**How an antibody might hold a transferrin-binding protein-like target: a walk through the mutations**

Our target is a transferrin-binding protein-like solute binding protein from Rhizobium meliloti; the sequence shown may be just one of its domains.

Target sequence: MGAFSLGSETAKADVPTSSTATFKGTAGGIYVDTVGYDVMSADAALDVDFGDNTARFRTNNTRLEAGGTAANLDMSGKLDIAAGGLSGNIATADQSMSGTVDGRFYGSGAQEVGGTFDLKGNNATMVGGYGTVKQP

The site is mostly strand, and it is rich in charge. Arg56, Arg58 and Lys78 supply positive charge; Asp47, Asp49, Asp52 and Asp80 supply negative charge. Smaller residues such as Thr54 and Asn60 sit among them.

The binder is an antibody Fv. I write H: for its heavy chain and L: for its light chain, and number each chain sequentially.

Starting design, VH then VL: VH: QVQLVQSGAEVKKPGSSVKVSCKASGYTFNDYDMHWVRQAPGQGLEWIGYIDPEKGKTEYNQKFKDKATITADESTNTAYMELSSLRSEDTAVYYCAREEVVIVYWGQGTLVTVSS VL: DIQMTQSPSTLSASVGDRVTITCSASSSVFPVHWYQQKPGKAPKLLIYTNSNLQSGVPARFSGSGSGTEFTLTISSLQPDDFATYYCHQESLFKYTFGQGTKVEVK

Structure prediction before any mutation:
Amino acid sequence: MGAFSLGSETAKADVPTSSTATFKGTAGGIYVDTVGYDVMSADAALDVDFGDNTARFRTNNTRLEAGGTAANLDMSGKLDIAAGGLSGNIATADQSMSGTVDGRFYGSGAQEVGGTFDLKGNNATMVGGYGTVKQP
Amino acid sequence: QVQLVQSGAEVKKPGSSVKVSCKASGYTFNDYDMHWVRQAPGQGLEWIGYIDPEKGKTEYNQKFKDKATITADESTNTAYMELSSLRSEDTAVYYCAREEVVIVYWGQGTLVTVSS
Amino acid sequence: DIQMTQSPSTLSASVGDRVTITCSASSSVFPVHWYQQKPGKAPKLLIYTNSNLQSGVPARFSGSGSGTEFTLTISSLQPDDFATYYCHQESLFKYTFGQGTKVEVK
Repeated sequence: MGAFSLGSETAKADVPTSSTATFKGTAGGIYVDTVGYDVMSADAALDVDFGDNTARFRTNNTRLEAGGTAANLDMSGKLDIAAGGLSGNIATADQSMSGTVDGRFYGSGAQEVGGTFDLKGNNATMVGGYGTVKQP
Repeated sequence: QVQLVQSGAEVKKPGSSVKVSCKASGYTFNDYDMHWVRQAPGQGLEWIGYIDPEKGKTEYNQKFKDKATITADESTNTAYMELSSLRSEDTAVYYCAREEVVIVYWGQGTLVTVSS
Repeated sequence: DIQMTQSPSTLSASVGDRVTITCSASSSVFPVHWYQQKPGKAPKLLIYTNSNLQSGVPARFSGSGSGTEFTLTISSLQPDDFATYYCHQESLFKYTFGQGTKVEVK
């Protein structure tokens, strides 16, 4: 599981208002279909525009523990920032699943983002979490 | 199958405007951003902007912010780009393109020629 | 604004050659994508998110790099590969194409 609690949630007043930042980390979760379940892992990234209150969530290098390389399950989506939190819609690269992603900023300078995702489609479900840290 | 079919070539005078359409099919129109990209003759690709049809949000390359207006009509699954105050430098092929994880699906391009 | 500078601008090569095209960003970017374009045609995605091969693209194409330096490699050039190649970045909501690299017959 790539998501974790990062201590104090960033207060709304402490969220930047005019800059951009990239956050990188990991995602992990469970992929379930009609055959069974598998453990998924991926690299996770967000680009955040605090001026426009938007972000982009992406994963790459998705792997299934039993199924192996699964780039078709790489996720992407656009998030809105409101009240210090992030939320939006996401889909897999092959478009077989879609759903939602959420997140929150952590630390006094919004140094980290963590959250969860939940996708469904094509008789499958993928759910999990992610954790990322702000890049220099 | 995802298809993006653009309106036909246009010949315009300087100072006029043009509205290029991009009709989408084979997917849920509101679920994906639609981008516009131009390519002047003999030149490289230049991003103009995009629209999020679900939220009506647009983003523009600063170079085109006062030149281009991007809109979408969910009822017809069609994105539009209007270029105003046309100049000869605006002569180019204009592409619409749908973003998925990355821009994968492109329209066939619309040649806009601006000449006196 | 992030600039993407491709090198070389033009490359003369023969069938069978190993071709390497580089793309340098003015600051760290992620992700980077690579497109192929032939005259009169829309661009075609080859490599997405730095190194992932798009479905239907031949395995002789590969991408690598991170940070500010990215490379597209064609391991053994084929006649169908004479085209113009573009890198493209989407970091920080700045959608920037490189200026292009034309691969032409030697």

In the starting model, H:Asp33 forms salt bridges with target Arg56 and Lys78, H:Glu99 with Arg56, H:Lys55 with Asp80, and L:Glu90 with Arg58. L:Phe93 lies across the stretch from Asp47 to Arg56, and L:Tyr95 hydrogen-bonds to Arg56. One awkward spot is H:Glu59, which sits near target Asp52, acid beside acid.

Whenever I speak of binding, I mean something computed, not measured, and the structures are computed too. Each candidate is compared with the baseline, the best design so far. Try to guess each outcome before I give it.

1. The first candidate pairs H:p.Tyr32Arg + L:p.Tyr48Glu, in CDR-H1 and the light-chain framework. Neither tyrosine has a lasting contact with the target in the baseline. With H:p.Tyr32Arg + L:p.Tyr48Glu, the binder may well bind the target less avidly, so the baseline stands. The model does not settle on a trustworthy placement, so contacts cannot explain the result, and neither mutation can be singled out.

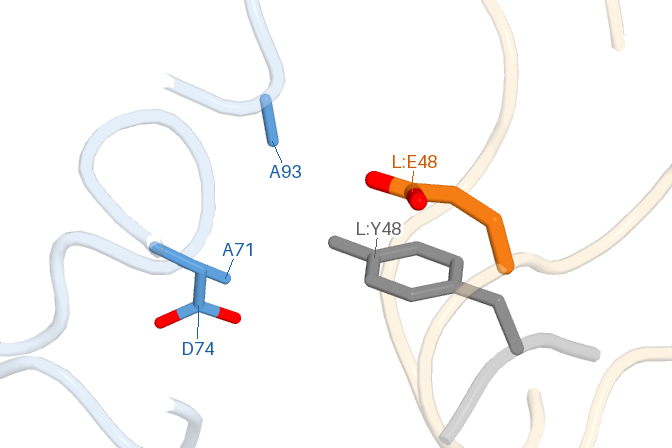
L:p.Tyr48Glu in close-up, with the old side chain in gray, the new one in orange, and target Ala71, Asp74 and Ala93 in blue. These views use one predicted model apiece and draw its polar contacts as dashes; the text follows the consensus of the predictions, so the two can differ.

2. Next we turn to H:Asp33 in CDR-H1, which bridges target Arg56 and Lys78, and replace it with threonine. Change: H:p.Asp33Thr. Predicted effect on the binder's hold on the target: looser. The baseline stays. The new complex has no reliable model, but threonine carries no charge, so losing both salt bridges is a likely reason.

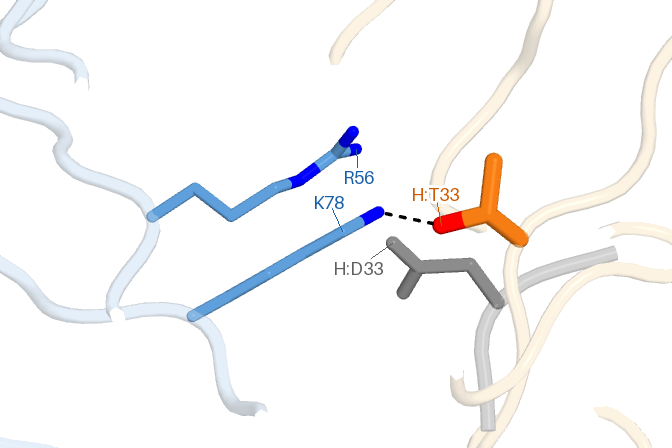
Close-up of H:p.Asp33Thr with target Arg56 and Lys78.

3. The third candidate is L:p.Tyr95Glu, in CDR-L3, where the tyrosine hydrogen-bonds to target Arg56. Carrying L:p.Tyr95Glu, the binder is predicted to be, in relation to the baseline, impaired in binding, and the mutation is dropped. No dependable contacts can be read for the glutamate. An acid near an arginine sounds attractive, so perhaps the aromatic ring matters here more than added charge.

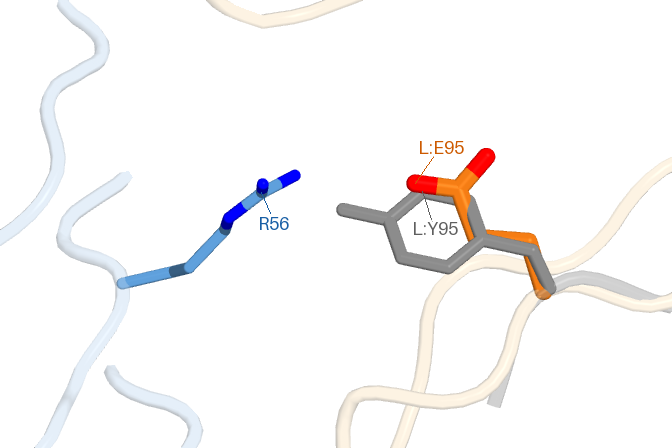
Close-up of L:p.Tyr95Glu, laid onto the earlier design's pose, with target Arg56.

4. Now L:p.Leu92Gln, also in CDR-L3. The backbone of L:Leu92 hydrogen-bonds to target Asp47. Modeling suggests that, upon L:p.Leu92Gln, the binder loses affinity for the target, and the baseline remains. The computed placement is too uncertain to show what glutamine does. One inference is that a polar side chain suits this spot less well than a greasy one.

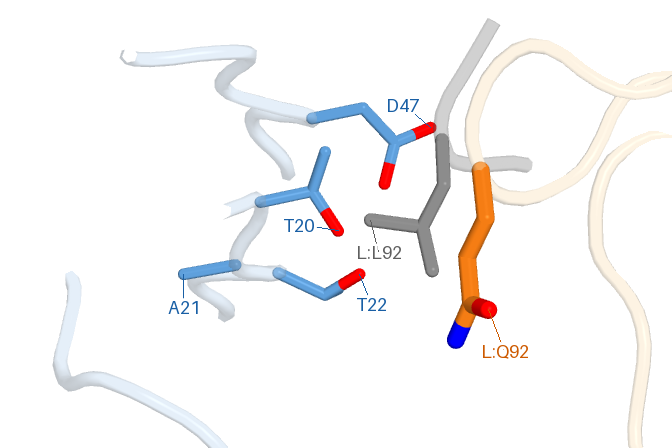
Close-up of L:p.Leu92Gln with target Thr20, Ala21, Thr22 and Asp47.

5. This candidate combines H:p.Val101Asn + L:p.Glu90Asp. H:Val101, in CDR-H3, only grazes target Ser76, while L:Glu90, in CDR-L3, forms a salt bridge with Arg58. With H:p.Val101Asn + L:p.Glu90Asp, the binder may well bind the target more avidly, and both mutations join the baseline. H:Asn101 now hydrogen-bonds to Ser76, which valine's side chain cannot do. L:Asp90 keeps the salt bridge and adds a backbone hydrogen bond to Arg56. Elsewhere, H:Lys57 gains a salt bridge with Asp52. The two mutations arrive together, so their shares are unknown.

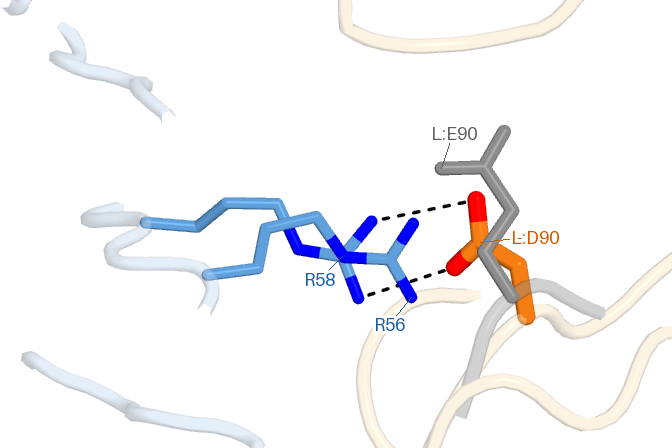
Close-up of L:p.Glu90Asp with target Arg56 and Arg58.

6. The sixth candidate is L:p.Ser91Tyr, in CDR-L3. The serine makes only slight contact with target Thr22, Asp47, Arg56 and Arg58. Change: L:p.Ser91Tyr. Predicted effect on the binder's hold on the target: looser. The baseline is unchanged. Again there is no placement to trust; tyrosine's much greater size may be the problem.

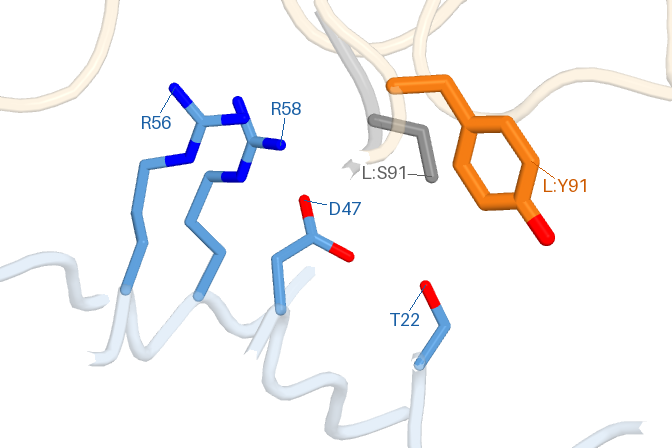
Close-up of L:p.Ser91Tyr with target Thr22, Asp47, Arg56 and Arg58.

7. We stay at the same serine, with the same slight contacts, and try L:p.Ser91His. Carrying L:p.Ser91His, the binder is predicted to be, in relation to the baseline, improved in binding, and histidine is carried forward. Its own contacts, with target Thr22 and Asp47, are still light. Nearby, L:Tyr48 gains a hydrogen bond to Asp74, but L:Phe30 loses its contacts with Ala45 and Asn60. This mixed picture does not really explain the gain.

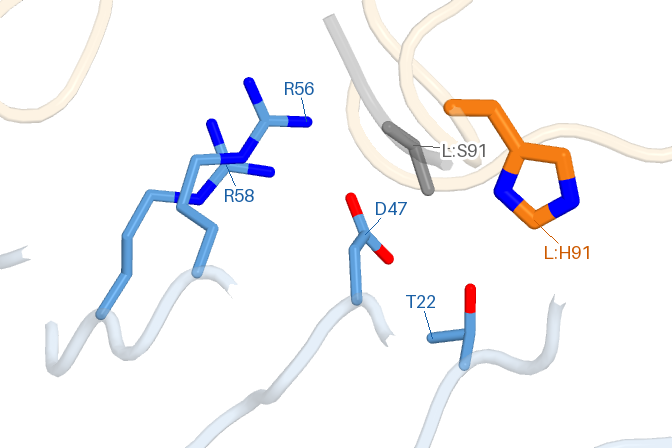
Close-up of L:p.Ser91His with target Thr22, Asp47, Arg56 and Arg58.

8. Here come L:p.Leu92Ile + L:p.Tyr95Val together. L:Leu92 rests on target Thr20 and Ala21 and makes its backbone hydrogen bond to Asp47; L:Tyr95 hydrogen-bonds to Arg56. Modeling suggests that, upon L:p.Leu92Ile + L:p.Tyr95Val, the binder loses affinity for the target, so neither is kept. The whole binder moves on the site. L:Ile92 now touches Asp47, Val48, Asp49 and Thr54, while L:Val95 touches nothing lasting. Salt bridges from H:Asp52 to Lys78 and from H:Glu99 to Arg56 disappear, a plausible cost, though the pair cannot be untangled.

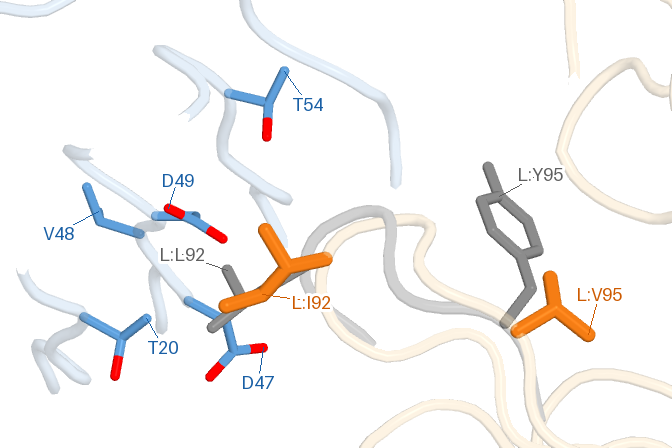
Close-up of L:p.Leu92Ile + L:p.Tyr95Val, with the old binder laid onto the new pose, and target Thr20, Asp47, Val48, Asp49 and Thr54.

9. In CDR-H2, H:Lys57 forms a salt bridge with target Asp52, and the candidate is H:p.Lys57Asn. With H:p.Lys57Asn, the binder may well bind the target about as it did before, and the baseline stands. Uncharged asparagine cannot keep the salt bridge and merely grazes Asp52. Elsewhere, H:Asn101 gains a hydrogen bond to Arg58, which may offset the loss.

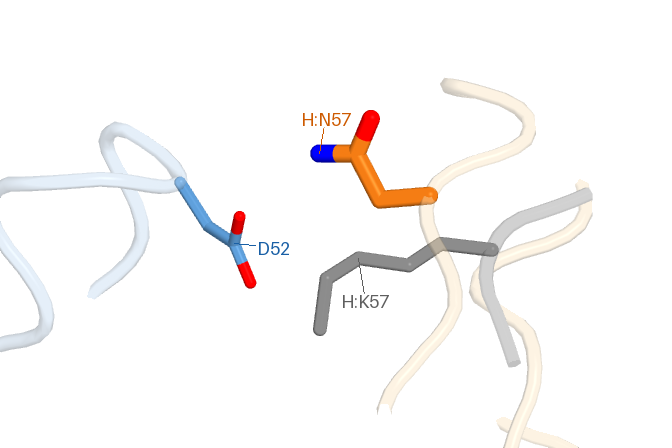
Close-up of H:p.Lys57Asn with target Asp52.

10. The next candidate is H:p.Glu99Tyr, in CDR-H3, where the glutamate forms a salt bridge with target Arg56. Change: H:p.Glu99Tyr. Predicted effect on the binder's hold on the target: looser. The glutamate stays. The tyrosine still lies against Arg56, but it has no negative charge to pair with the arginine, which is the likely reason. H:Glu100 also loses a hydrogen bond to target Gln95.

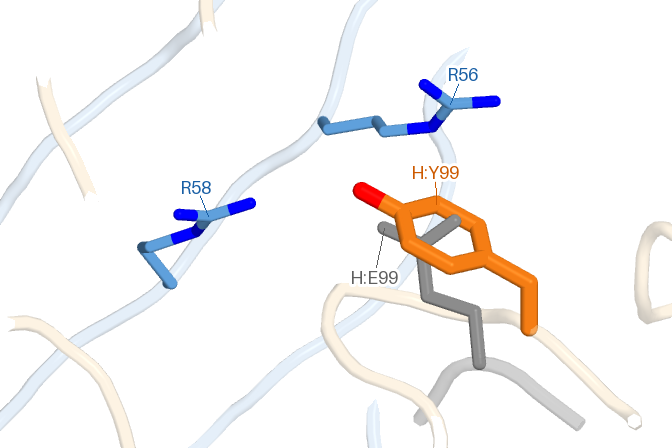
Close-up of H:p.Glu99Tyr with target Arg56 and Arg58.

11. In CDR-L1, L:Pro31 rests against target Arg58, and the mutation is L:p.Pro31Asp. Carrying L:p.Pro31Asp, the binder is predicted to be, in relation to the baseline, greatly improved in binding, and the aspartate joins the baseline. It still touches Arg58, now with a salt bridge, and hydrogen-bonds to Asn60. A negative charge facing an arginine is the natural inference, though the binder also shifts on the site and other contacts change with it.

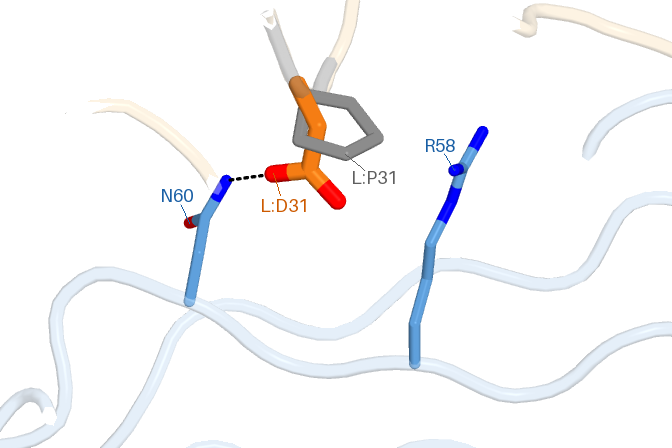
Close-up of L:p.Pro31Asp, with the old binder laid onto the new pose, and target Arg58 and Asn60.

12. Back to position 91 of the light chain, where the histidine now sits against target Thr22. The candidate is L:p.His91Tyr. Modeling suggests that, upon L:p.His91Tyr, the binder loses affinity for the target, and histidine remains. The tyrosine reaches both Thr22 and Lys24, yet L:Leu92 gives up its contacts with Thr20 and Asp47. The larger ring may be crowding its neighbor.

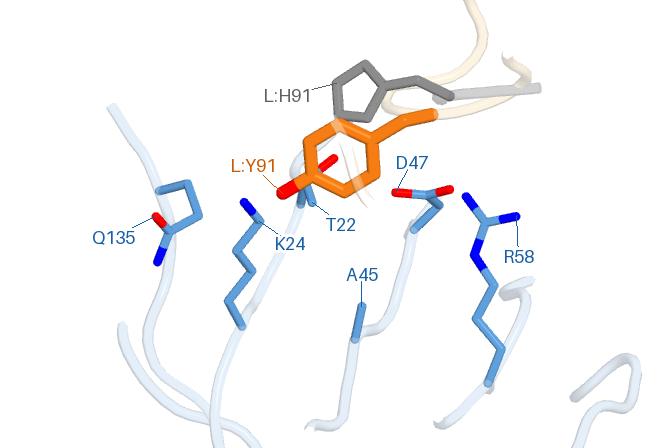
Close-up of L:p.His91Tyr with target Thr22, Lys24, Ala45, Asp47, Arg58 and Gln135.

13. L:Asn52, in CDR-L2, hydrogen-bonds through its side chain to the backbone of target Ala71 and also to Asp74. The candidate is L:p.Asn52His. With L:p.Asn52His, the binder may well bind the target less avidly, so asparagine stays. Curiously, the histidine keeps both hydrogen bonds and touches more of the target, adding Asn72 and Ala93. The contacts do not explain the loss.

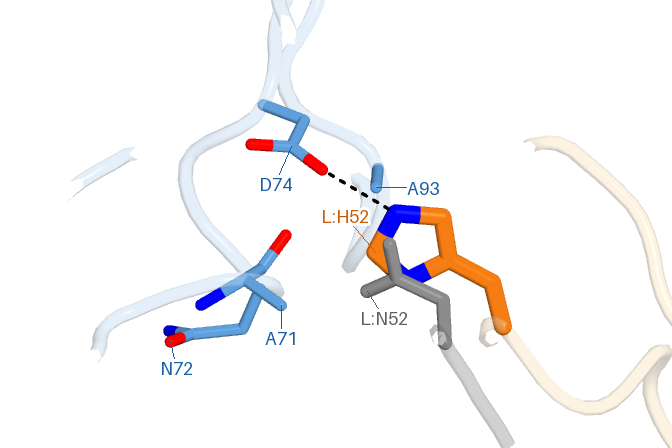
Close-up of L:p.Asn52His with target Ala71, Asn72, Asp74 and Ala93.

14. H:Val104 sits in CDR-H3 but has no lasting contact with the target. Change: H:p.Val104Asp. Predicted effect on the binder's hold on the target: tighter. The aspartate enters the baseline, though it does not touch the target either. H:Asn101 gains hydrogen bonds to Arg58, from both backbone and side chain, while L:Asp90 loses a salt bridge with Arg56. Any benefit must be indirect, and the model does not show how it arises.

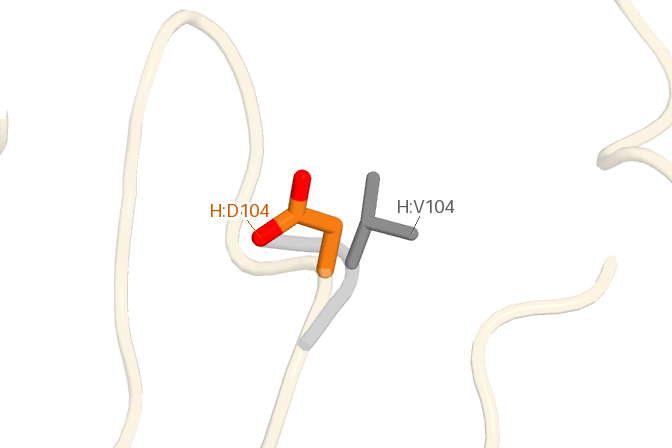
Close-up of H:p.Val104Asp, with no target residue close enough to be drawn.

15. This pair is H:p.Lys57Arg + L:p.Phe30Tyr. H:Lys57 forms salt bridges with target Asp49 and Asp52. L:Phe30 lies among Asp43, Ala44, Ala45, Arg58, Thr59 and Asn60, with a backbone hydrogen bond to Asn60. Carrying H:p.Lys57Arg + L:p.Phe30Tyr, the binder is predicted to be, in relation to the baseline, severely impaired in binding, and both are dropped. The arginine keeps only the Asp52 salt bridge. The tyrosine gains a hydrogen bond to the backbone of Asp43 but loses the one to Asn60. These losses may contribute, but the pair hides which mutation matters more.

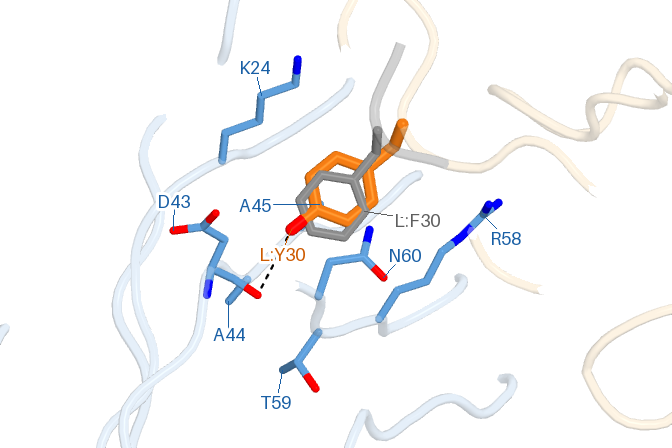
Close-up of L:p.Phe30Tyr with target Lys24, Asp43, Ala44, Ala45, Arg58, Thr59 and Asn60.

16. Position 91 returns once more, with L:p.His91Ser. The histidine now hydrogen-bonds to target Thr22 and rests against it. Modeling suggests that, upon L:p.His91Ser, the binder loses affinity for the target, and histidine is kept. The serine makes only a faint contact with Asp47. It is probably too small to replace what the histidine ring does.

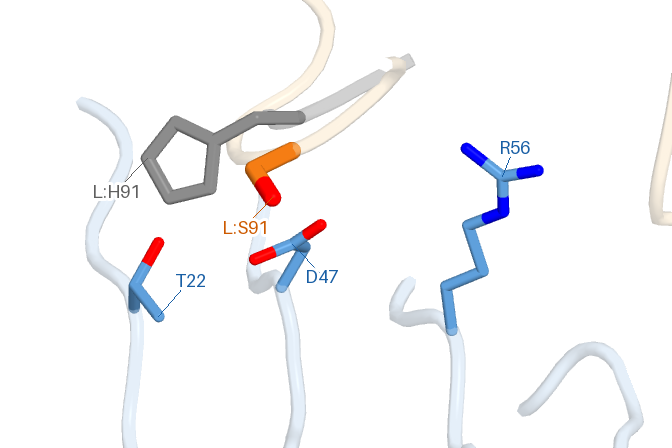
Close-up of L:p.His91Ser with target Thr22, Asp47 and Arg56.

17. Here L:p.Phe30Tyr + L:p.Tyr48Trp are combined. L:Phe30 has the same broad contacts as two candidates ago, and L:Tyr48 touches target Ala93 and hydrogen-bonds to its backbone. With L:p.Phe30Tyr + L:p.Tyr48Trp, the binder may well bind the target far less avidly, and the baseline holds. L:Tyr30 moves to Thr22 and Lys24, leaving its old surroundings. L:Trp48 still touches Ala93 but without the hydrogen bond. Lost contacts on both sides fit the outcome, but do not divide the blame.

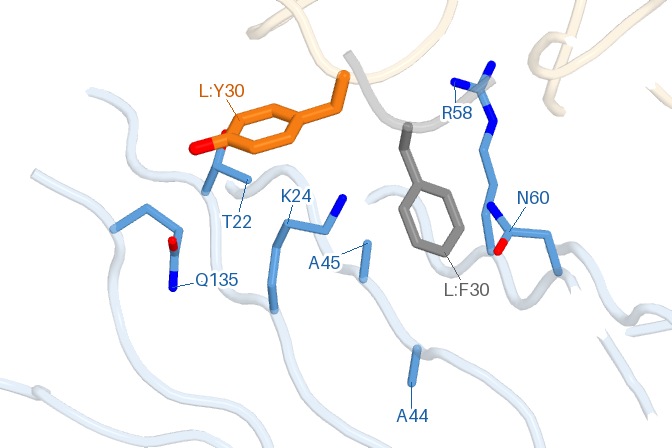
Close-up of L:p.Phe30Tyr with target Thr22, Lys24, Ala44, Ala45, Arg58, Asn60 and Gln135.

The best design overall is therefore the baseline set by candidate 14. It carries H:p.Val101Asn + H:p.Val104Asp + L:p.Pro31Asp + L:p.Glu90Asp + L:p.Ser91His, and it is predicted to bind far better than the start.

Final design, VH then VL: VH: QVQLVQSGAEVKKPGSSVKVSCKASGYTFNDYDMHWVRQAPGQGLEWIGYIDPEKGKTEYNQKFKDKATITADESTNTAYMELSSLRSEDTAVYYCAREENVIDYWGQGTLVTVSS VL: DIQMTQSPSTLSASVGDRVTITCSASSSVFDVHWYQQKPGKAPKLLIYTNSNLQSGVPARFSGSGSGTEFTLTISSLQPDDFATYYCHQDHLFKYTFGQGTKVEVK

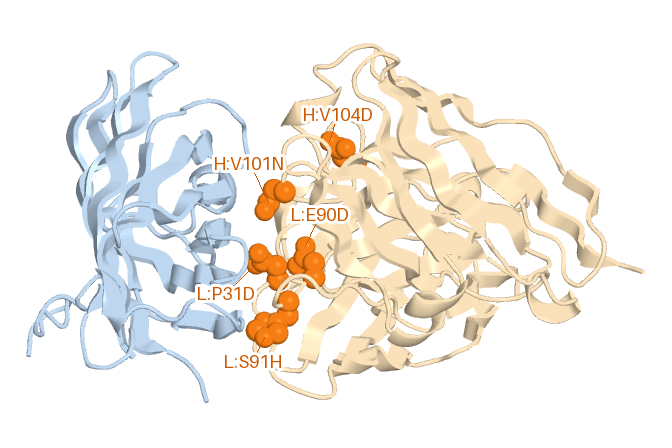
The whole final complex, with the target in pale blue, the binder in pale orange, and the side chains that differ from the start as orange spheres.

So what does this target want from a binder? Above all, the predictions favor acids facing its basic patch. L:Asp31 opposite Arg58 is the clearest case, since it was tested alone with a large predicted gain. H:Asp33, facing Lys78, and H:Glu99 are also best left acidic: the one uncharged replacement tried at each is predicted to weaken binding. L:Asp90 also pairs with Arg58, but it arrived with H:Asn101, so neither can claim that gain alone.

The light chain also needs side chains of the right size and character. At position 91, histidine is favored over both smaller serine and larger tyrosine. L:Tyr95 is best kept, as glutamate alone and valine in a pair both do worse. L:Leu92 looks similar, with glutamine worse alone and isoleucine worse in that same pair. L:Asn52 is preferred to histidine, for reasons the contacts do not reveal. L:Phe30 deserves caution: tyrosine appears in both of the severe predicted losses, but never by itself. L:Tyr48 was changed only in losing pairs, so its own importance remains open.

On the heavy chain, H:Lys57 tolerates asparagine despite the lost salt bridge, so a visible contact is not always a valuable one. H:Asp104 teaches the reverse, helping in the model without touching the target.

What to avoid, then, is stripping away acids that face arginine or lysine, crowding position 91, and trading away the light chain's aromatic residues lightly. These are the leanings of a model, and only an experiment can say whether any of these designs binds.